The target is the TnpV protein of Thomasclavelia ramosa, or possibly one domain of it.

Target sequence: MQRFITDERTGIQYELIGDYYYPCLTIEEPPTLSKYGRMRERYLREHREILYFNLLTSGKLYEHLVDIDTSACNMAEYLIKKKAIRQV

The site spans a target helix bearing Glu49, Ile50, Tyr52, Phe53, Leu56 and Thr57, a strand-and-loop region including Asp7, Arg9, Ile12, Tyr22 and Pro23, and a loop from Leu25 to Pro30. A 90-residue minibinder meets it with its second and third helices and serves as the first lead.

Starting binder: DLRREYEELRDIFRREGRVTVRQLLRLAIAIYLYYQRRMREAKRRGDREEIFRLSFELVRAMEAFARVIENGGDPEDVREFLRIVEEALQ

Here is the predicted structure of the unmutated complex.
């Protein structure tokens, strides 16, 4: 008997403890996001529901949103600095 | 909002007798997030028994969703999924 099995229909993992399989559900804290991360999440939920669900149930959604948010914030800051330098 | 997503899917199903995968997924996402929120709250209280109960309720809801997908949107499976979500709202 395998110690860990995954229900491919739901993506939920189970652990064998004794003679019985118990669900291994990770409890996730939603991150604090800027407007860019919130826009990405709304887009996924409204227009990419399958991708949103897969990311959500695999525990990868918030990592993805944080990555996008950070990248967008860095780009926006860079562009603002370039504009301020050119205003001479 | 789980109640809003439940009512939307219920109304579509009553009106049309069927649902699309996207419509079904909106409710599945909503109930997954609902149970995640409740489990976080239970974790903050240190209520391990409630976390356990909520985990099994979530599994039951996801299994009902999976049956709808597996059986191609069979109306009986859709009704059962809607019933399970309605129970979560009470």
């Amino acid at each position: 008997m395998q110690r860990f099995i995954t229900d491919e229909r739901t993506g939920i993992q189970y652990e064998l403890i004794g003679d019985y399989y118990y669900p291994c559900l990770t409890i996730e804290e939603p991150p604090t996001l800027s407007k860019y991360g919130r826009m990405r999440e709304r887009y996924l939920r409204e227009h990419r529901e399958i991708l949103y669900f897969n990311l959500l149930t695999s525990g990868k959604l918030y990592e993805h949103l944080v990555d996008i948010d950070t990248s967008a914030c860095n780009m926006a800051e860079y562009l603002i600095k370039k504009k301020a330098i050119r205003q001479v | 909002d789980l109640r809003r997503e439940y009512e939307e899917l219920r109304d579509i199903f009553r009106r049309e007798g069927r649902v699309t995968v996207r419509q079904l997924l909106r409710l599945a996402i909503a109930i997954y997030l609902y149970y995640q929120r409740r489990m976080r709250e239970a974790k903050r209280r240190g209520d391990r028994e409630e976390i356990f109960r909520l985990s099994f309720e979530l599994v039951r809801a996801m299994e009902a969703f999976a049956r709808v997908i597996e059986n191609g949107g069979d109306p009986e499976d859709v009704r059962e999924f809607l019933r399970i979500v309605e129970e979560a709202l009470q």

All structures and binding outcomes here come from computation, not measurement. Every substitution is in the binder, and each mutant is built on and compared with the current lead.

Is binding preserved, improved or reduced following p.Arg40Leu, p.Lys43Glu and p.Arg44Ala?

Prediction: Reduced. All three lie in helix 2, facing the target loop. Leu40 loses arginine's contact with target Pro30 and its hydrogen bond to the Glu28 backbone. Glu43 only grazes target Ile27, and Ala44 gives up a salt bridge to target Glu29. Removing positive charge beside an acidic loop plausibly hurts, though no single substitution can be blamed.

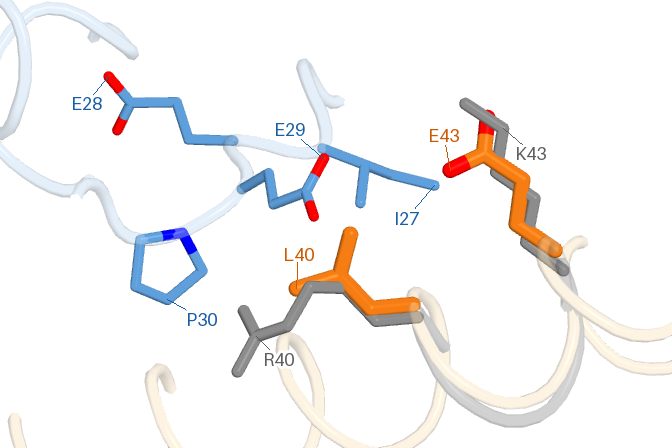
Binder p.Arg40Leu and p.Lys43Glu beside target Ile27, Glu28, Glu29 and Pro30, with old side chains gray, new ones orange and target residues blue. Only one of the repeated predictions is pictured each time, with dashes for its possible hydrogen bonds; the text follows the consensus of the predictions, so the two can differ.

How does p.Tyr32Trp alter the way the binder recognises the target?

Prediction: Recognition improves. Like tyrosine, tryptophan at this helix 2 position rests on target Leu56 and Thr57, and binder Ala28 now reaches target Phe53. The larger ring probably covers this mostly nonpolar patch more fully. This mutant becomes the current lead.

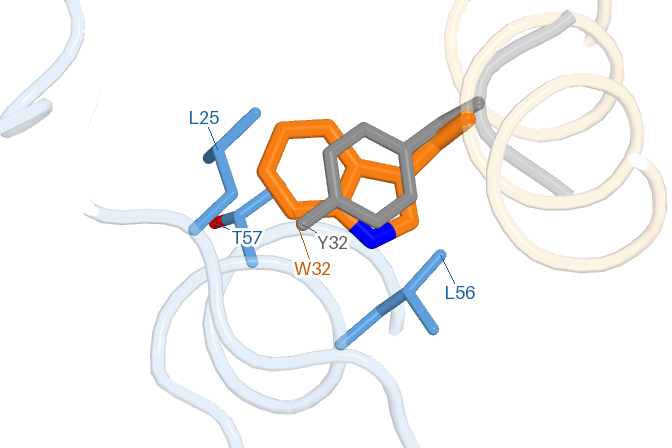
Binder p.Tyr32Trp with target Leu25, Leu56 and Thr57.

What impact do p.Arg22Asn and p.Arg67Tyr have on binding strength?

Prediction: Binding strength is essentially unaffected. In helix 2, Asn22 still touches target Glu49 but loses the salt bridge to it and a hydrogen bond to the target Glu46 backbone. In helix 3, Tyr67 removes a positive charge near target Arg9. The effects may cancel, or both may be small. The current lead stays.

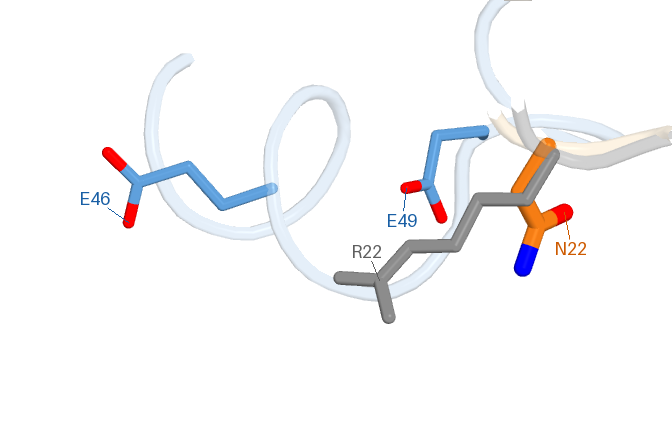
Binder p.Arg22Asn with target Glu46 and Glu49.

With budget only for mutants that improve binding, does p.Glu63Arg qualify?

Prediction: It doesn't; binding is about flat. Glu63 in helix 3 pairs with target Arg9 but sits near the like charge of Asp7. Arginine instead pairs with target Asp7 and touches Thr10. With opposite target charges side by side, the reversal seems to trade one salt bridge for another.

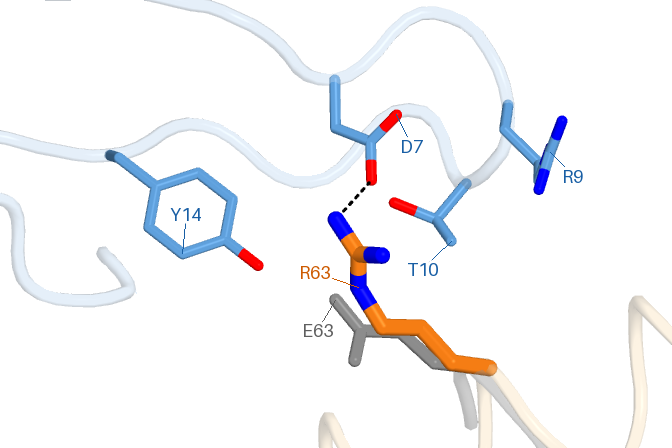
Binder p.Glu63Arg with target Asp7, Arg9, Thr10 and Tyr14.

Do p.Gln36Val and p.Phe56Leu preserve, improve or reduce binding?

Prediction: They reduce it. Gln36 in helix 2 hydrogen-bonds to the backbone of target Thr26 and Glu28, which a valine side chain cannot do. In helix 3, Phe56 lies against target Tyr22 and Pro23, whereas leucine finds no stable contact. Either loss could explain the drop.

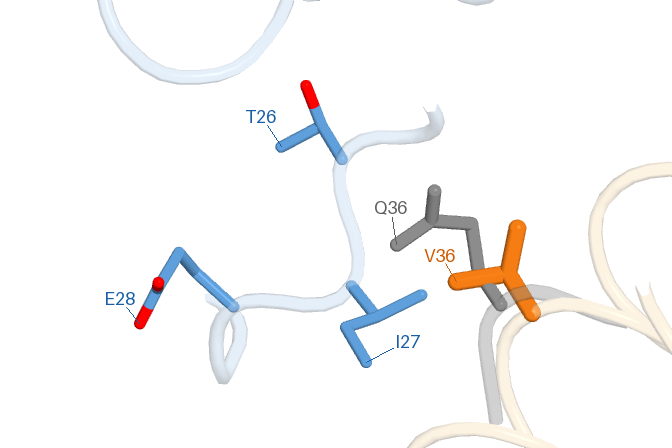
Binder p.Gln36Val with target Thr26, Ile27 and Glu28.

How do p.Arg22Glu and p.Met39Ile change recognition?

Prediction: Recognition worsens sharply, and the mutant cannot be placed reliably on the target. In the current lead, binder Arg22 pairs with target Glu49, and Met39, further along helix 2, leans on target Ile27. Glutamate could repel Glu49, and branched isoleucine might lack methionine's reach, but both explanations are conjecture.

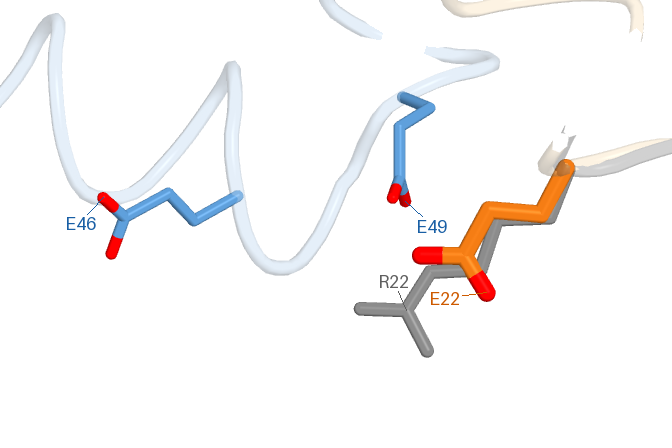
Binder p.Arg22Glu, overlaid on the current lead's pose, with target Glu46 and Glu49.

What do p.Ile31Val, p.Arg40Trp and p.Glu63Arg do to binding strength?

Prediction: Binding strength decreases. Position 31 in helix 2 has no lasting target contact before or after, and Arg63 finds no partner this time. Trp40 covers target Ile27 to Pro30 but loses the Glu28 backbone hydrogen bond, while binder Gln36 leaves the loop backbone for target Tyr62. Since p.Glu63Arg alone is about neutral, the disturbed loop bonds are a likelier cause.

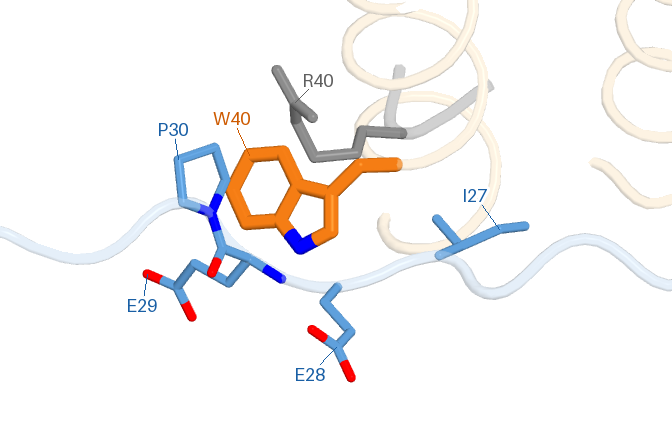
Binder p.Arg40Trp with target Ile27, Glu28, Glu29 and Pro30.

If only gains in binding are worth funding, does p.Leu25Thr with p.Phe52Ile qualify?

Prediction: It qualifies; binding goes up. Thr25 in helix 2 keeps leucine's contacts with target Glu49, Ile50 and Phe53, while binder Val21 and Arg26 gain contact with Ile50 and Glu49 respectively. In helix 3, Ile52 settles against target Tyr22, where phenylalanine has no consistent contact. Smaller side chains may let the helices seat better, though their contributions cannot be separated. Both substitutions join the current lead.

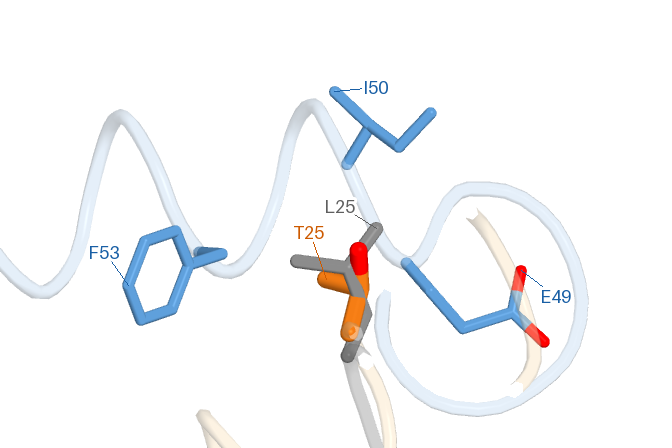
Binder p.Leu25Thr with target Glu49, Ile50 and Phe53.

Is binding preserved, improved or reduced following p.Arg22Tyr, p.Thr25Asn and p.Trp32His?

Prediction: Greatly reduced. Along helix 2, Tyr22 exchanges the salt bridge to target Glu49 for contact with Ile50, Asn25 loses target Phe53, and His32 keeps target Leu56 and Thr57 but no longer reaches target Leu25. The more polar residues at 25 and 32 probably suit this hydrophobic surface poorly, although none is tested alone.

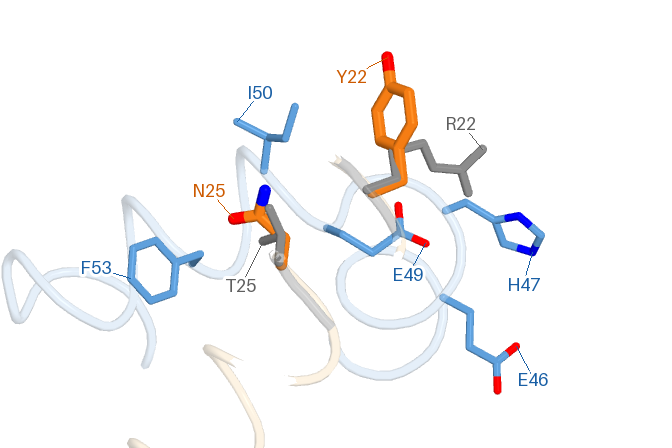
Binder p.Thr25Asn and p.Arg22Tyr with target Glu46, His47, Glu49, Ile50 and Phe53.

How does p.Ile29Leu alter recognition of the target?

Prediction: Recognition worsens sharply. Ile29 in helix 2 touches target Arg45, Glu49, Tyr52 and Phe53, and leucine retains only the aromatic pair. The two isomers are similarly hydrophobic, so leucine's different branching may fit badly here. The lost contacts alone hardly explain so large a drop.

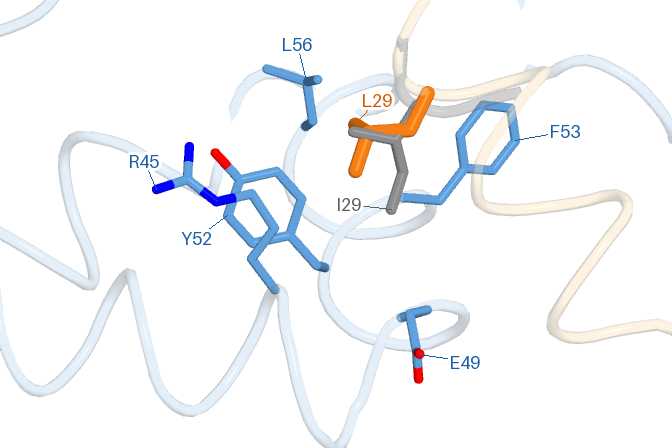
Binder p.Ile29Leu with target Arg45, Glu49, Tyr52, Phe53 and Leu56.

What impact do p.Ile29Leu, p.Gln36Lys and p.Glu63Tyr have on binding strength?

Prediction: Binding strength falls steeply, with no trustworthy arrangement of the complex. Lysine replaces the amide that bonds to the backbone of target Thr26 and Glu28, and tyrosine removes the charge that pairs with target Arg9. Because p.Ile29Leu is very damaging by itself, little can be concluded about the other two.

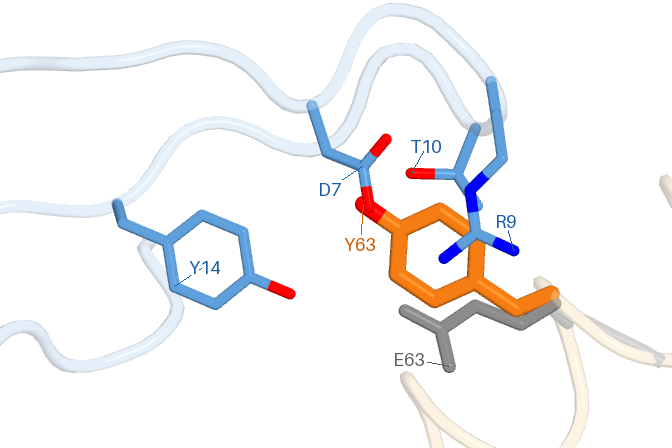
Binder p.Glu63Tyr, overlaid on the current lead's pose, with target Asp7, Arg9, Thr10 and Tyr14.

On a budget reserved for better binders, does p.Arg44Gln qualify?

Prediction: It doesn't; binding is roughly level. In the current lead, Arg44 of helix 2 only brushes target Glu29, and glutamine makes no persistent contact. This charge at the rim appears dispensable.

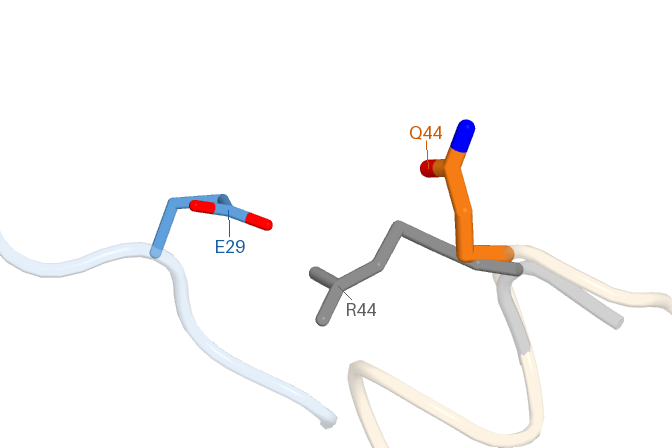
Binder p.Arg44Gln with target Glu29.

Does p.Arg22His preserve, improve or reduce binding?

Prediction: It roughly preserves it. Histidine gives up the salt bridge to target Glu49 and only skims Glu49 and Ile50. Together with the Asn22 mutant, this suggests that the bridge contributes little, perhaps because it is exposed to water. The current lead keeps arginine.

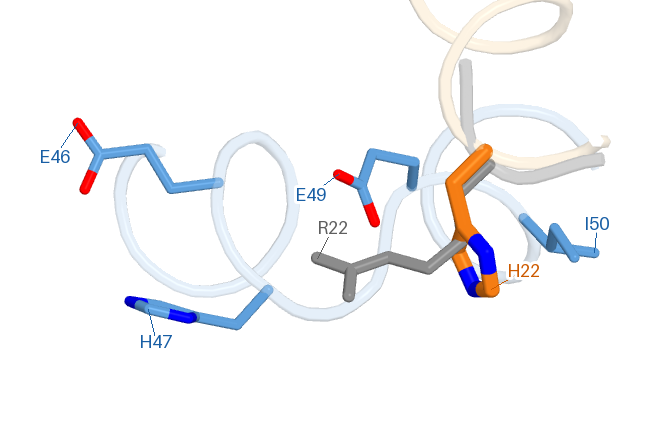
Binder p.Arg22His with target Glu46, His47, Glu49 and Ile50.

How does p.Leu58Phe change the way the binder recognises the target?

Prediction: Recognition worsens. Leu58 in helix 3 scarcely meets target Leu25, while phenylalanine presses on both it and Pro23. Nearby contacts rearrange: some form, but binder Gln36 loses its bond to target Glu28, binder Arg40 leaves Pro30, and binder Ile51 leaves Ile27. The ring may gain local packing at the cost of displacing the target loop.

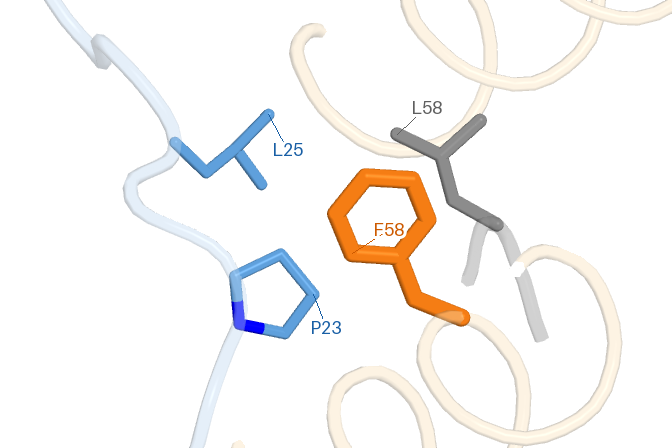
Binder p.Leu58Phe with target Pro23 and Leu25.

What is the effect of p.Asp1Ser, p.Ala28Ile and p.Ile29Ser on binding strength?

Prediction: Binding strength increases. Position 1, at the binder's N terminus, stays clear of the target. In helix 2, Ile28 offers target Phe53 more nonpolar surface than alanine does, while Ser29 keeps only target Tyr52. Serine thus retains fewer partners than Leu29 did, so lost contacts are a poor guide here. A small residue at 29 may complement a larger one at 28, but neither is isolated. All three are carried into the current lead.

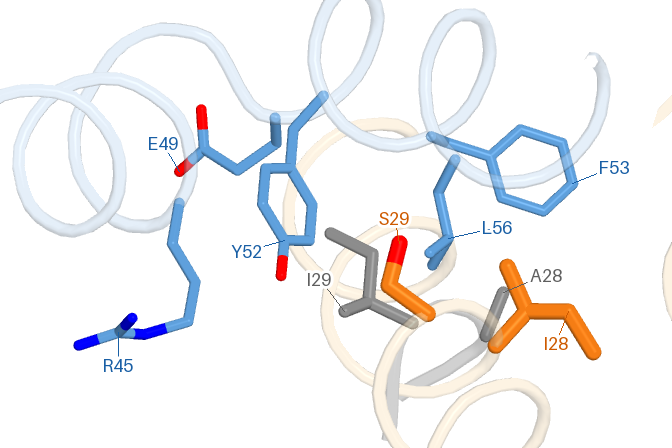
Binder p.Ile29Ser and p.Ala28Ile with target Arg45, Glu49, Tyr52, Phe53 and Leu56.

If the budget covers only improved binding, does p.Arg40Trp qualify?

Prediction: It doesn't; binding goes down. Tryptophan spreads over target Ile27 to Pro30 but again lacks arginine's hydrogen bond to the Glu28 backbone. Made alone, this substitution supports the idea that the acidic loop prefers a positive hydrogen-bond donor to hydrophobic bulk, consistent with the Leu40 mutant.

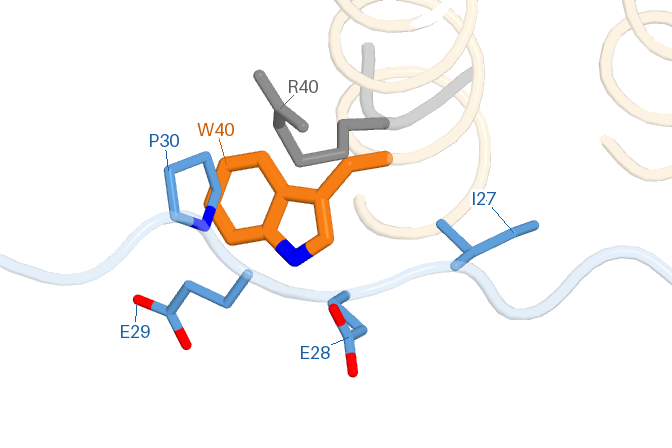
Binder p.Arg40Trp with target Ile27, Glu28, Glu29 and Pro30.

Is binding preserved, improved or reduced following p.Ile28Val, p.Ile51Trp and p.Phe56Val?

Prediction: Greatly reduced. Val28 still meets target Phe53. In helix 3, however, Trp51 only glances off target Pro23 and Ile27, where isoleucine nestles against Ile27, and Val56 loses phenylalanine's contacts with target Tyr20, Tyr22 and Pro23. Both mutants lacking Phe56 fare worse, suggesting that its ring matters, though each carries other substitutions.

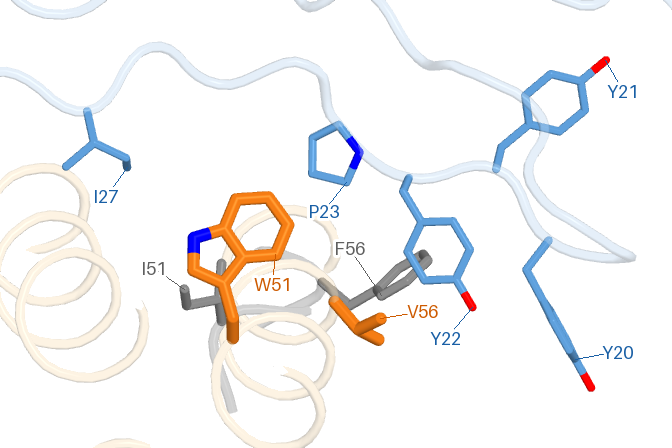
Binder p.Phe56Val and p.Ile51Trp with target Tyr20, Tyr21, Tyr22, Pro23 and Ile27.

How do p.Arg26Gly and p.Gln36Val alter recognition?

Prediction: Recognition worsens sharply. Gly26 removes a salt bridge to target Glu49 and may destabilise helix 2. Val36 again forfeits the backbone hydrogen bonds to target Thr26 and Glu28, and binder Lys43 and Ile51 both slip off target Ile27. A loosened hold on the loop is a plausible cause, but glycine may share the blame.

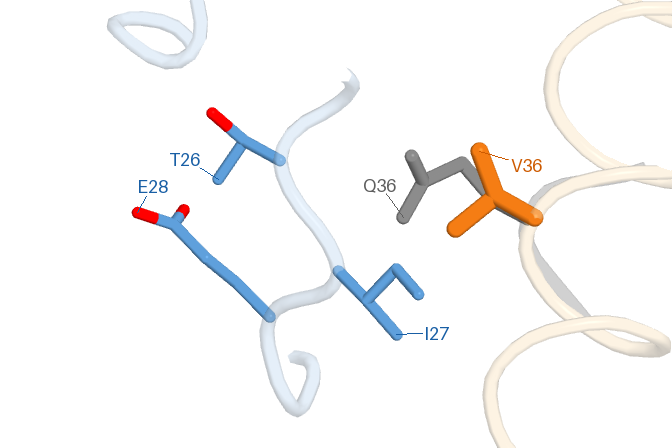
Binder p.Gln36Val with target Thr26, Ile27 and Glu28.

The best design overall carries p.Asp1Ser, p.Leu25Thr, p.Ala28Ile, p.Ile29Ser, p.Tyr32Trp and p.Phe52Ile. It is predicted to bind far better than the starting design, with a confidently modelled interface.

Final binder: SLRREYEELRDIFRREGRVTVRQLTRLISAIWLYYQRRMREAKRRGDREEIIRLSFELVRAMEAFARVIENGGDPEDVREFLRIVEEALQ

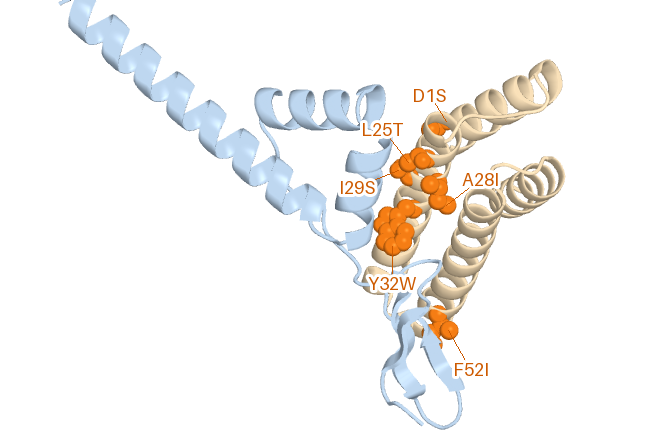
The whole final complex, with the target pale blue, the binder pale orange and side chains that differ from the start as orange spheres.

Against the target helix, the predictions favor a large aromatic, binder Trp32, over Leu56 and Thr57, with binder Thr25, Ile28, Met62 and Phe65 around Phe53 and a small Ser29 beside Tyr52. Along the target loop they favor backbone hydrogen bonds from binder Gln36 and Arg40, with binder Met39, Lys43 and Ile51 enclosing Ile27. Near target Tyr22 and Pro23 they favor nonpolar packing by binder Ile52 and Phe56. Several of these preferences rest on combined substitutions or modelled contacts alone.

Individual salt bridges from binder positions 22, 44 and 63 appear replaceable. The predictions argue most directly against leucine at binder position 29, tryptophan at 40 and phenylalanine at 58, and more tentatively against losing Gln36, shrinking Phe56, or placing an acid or glycine opposite target Glu49.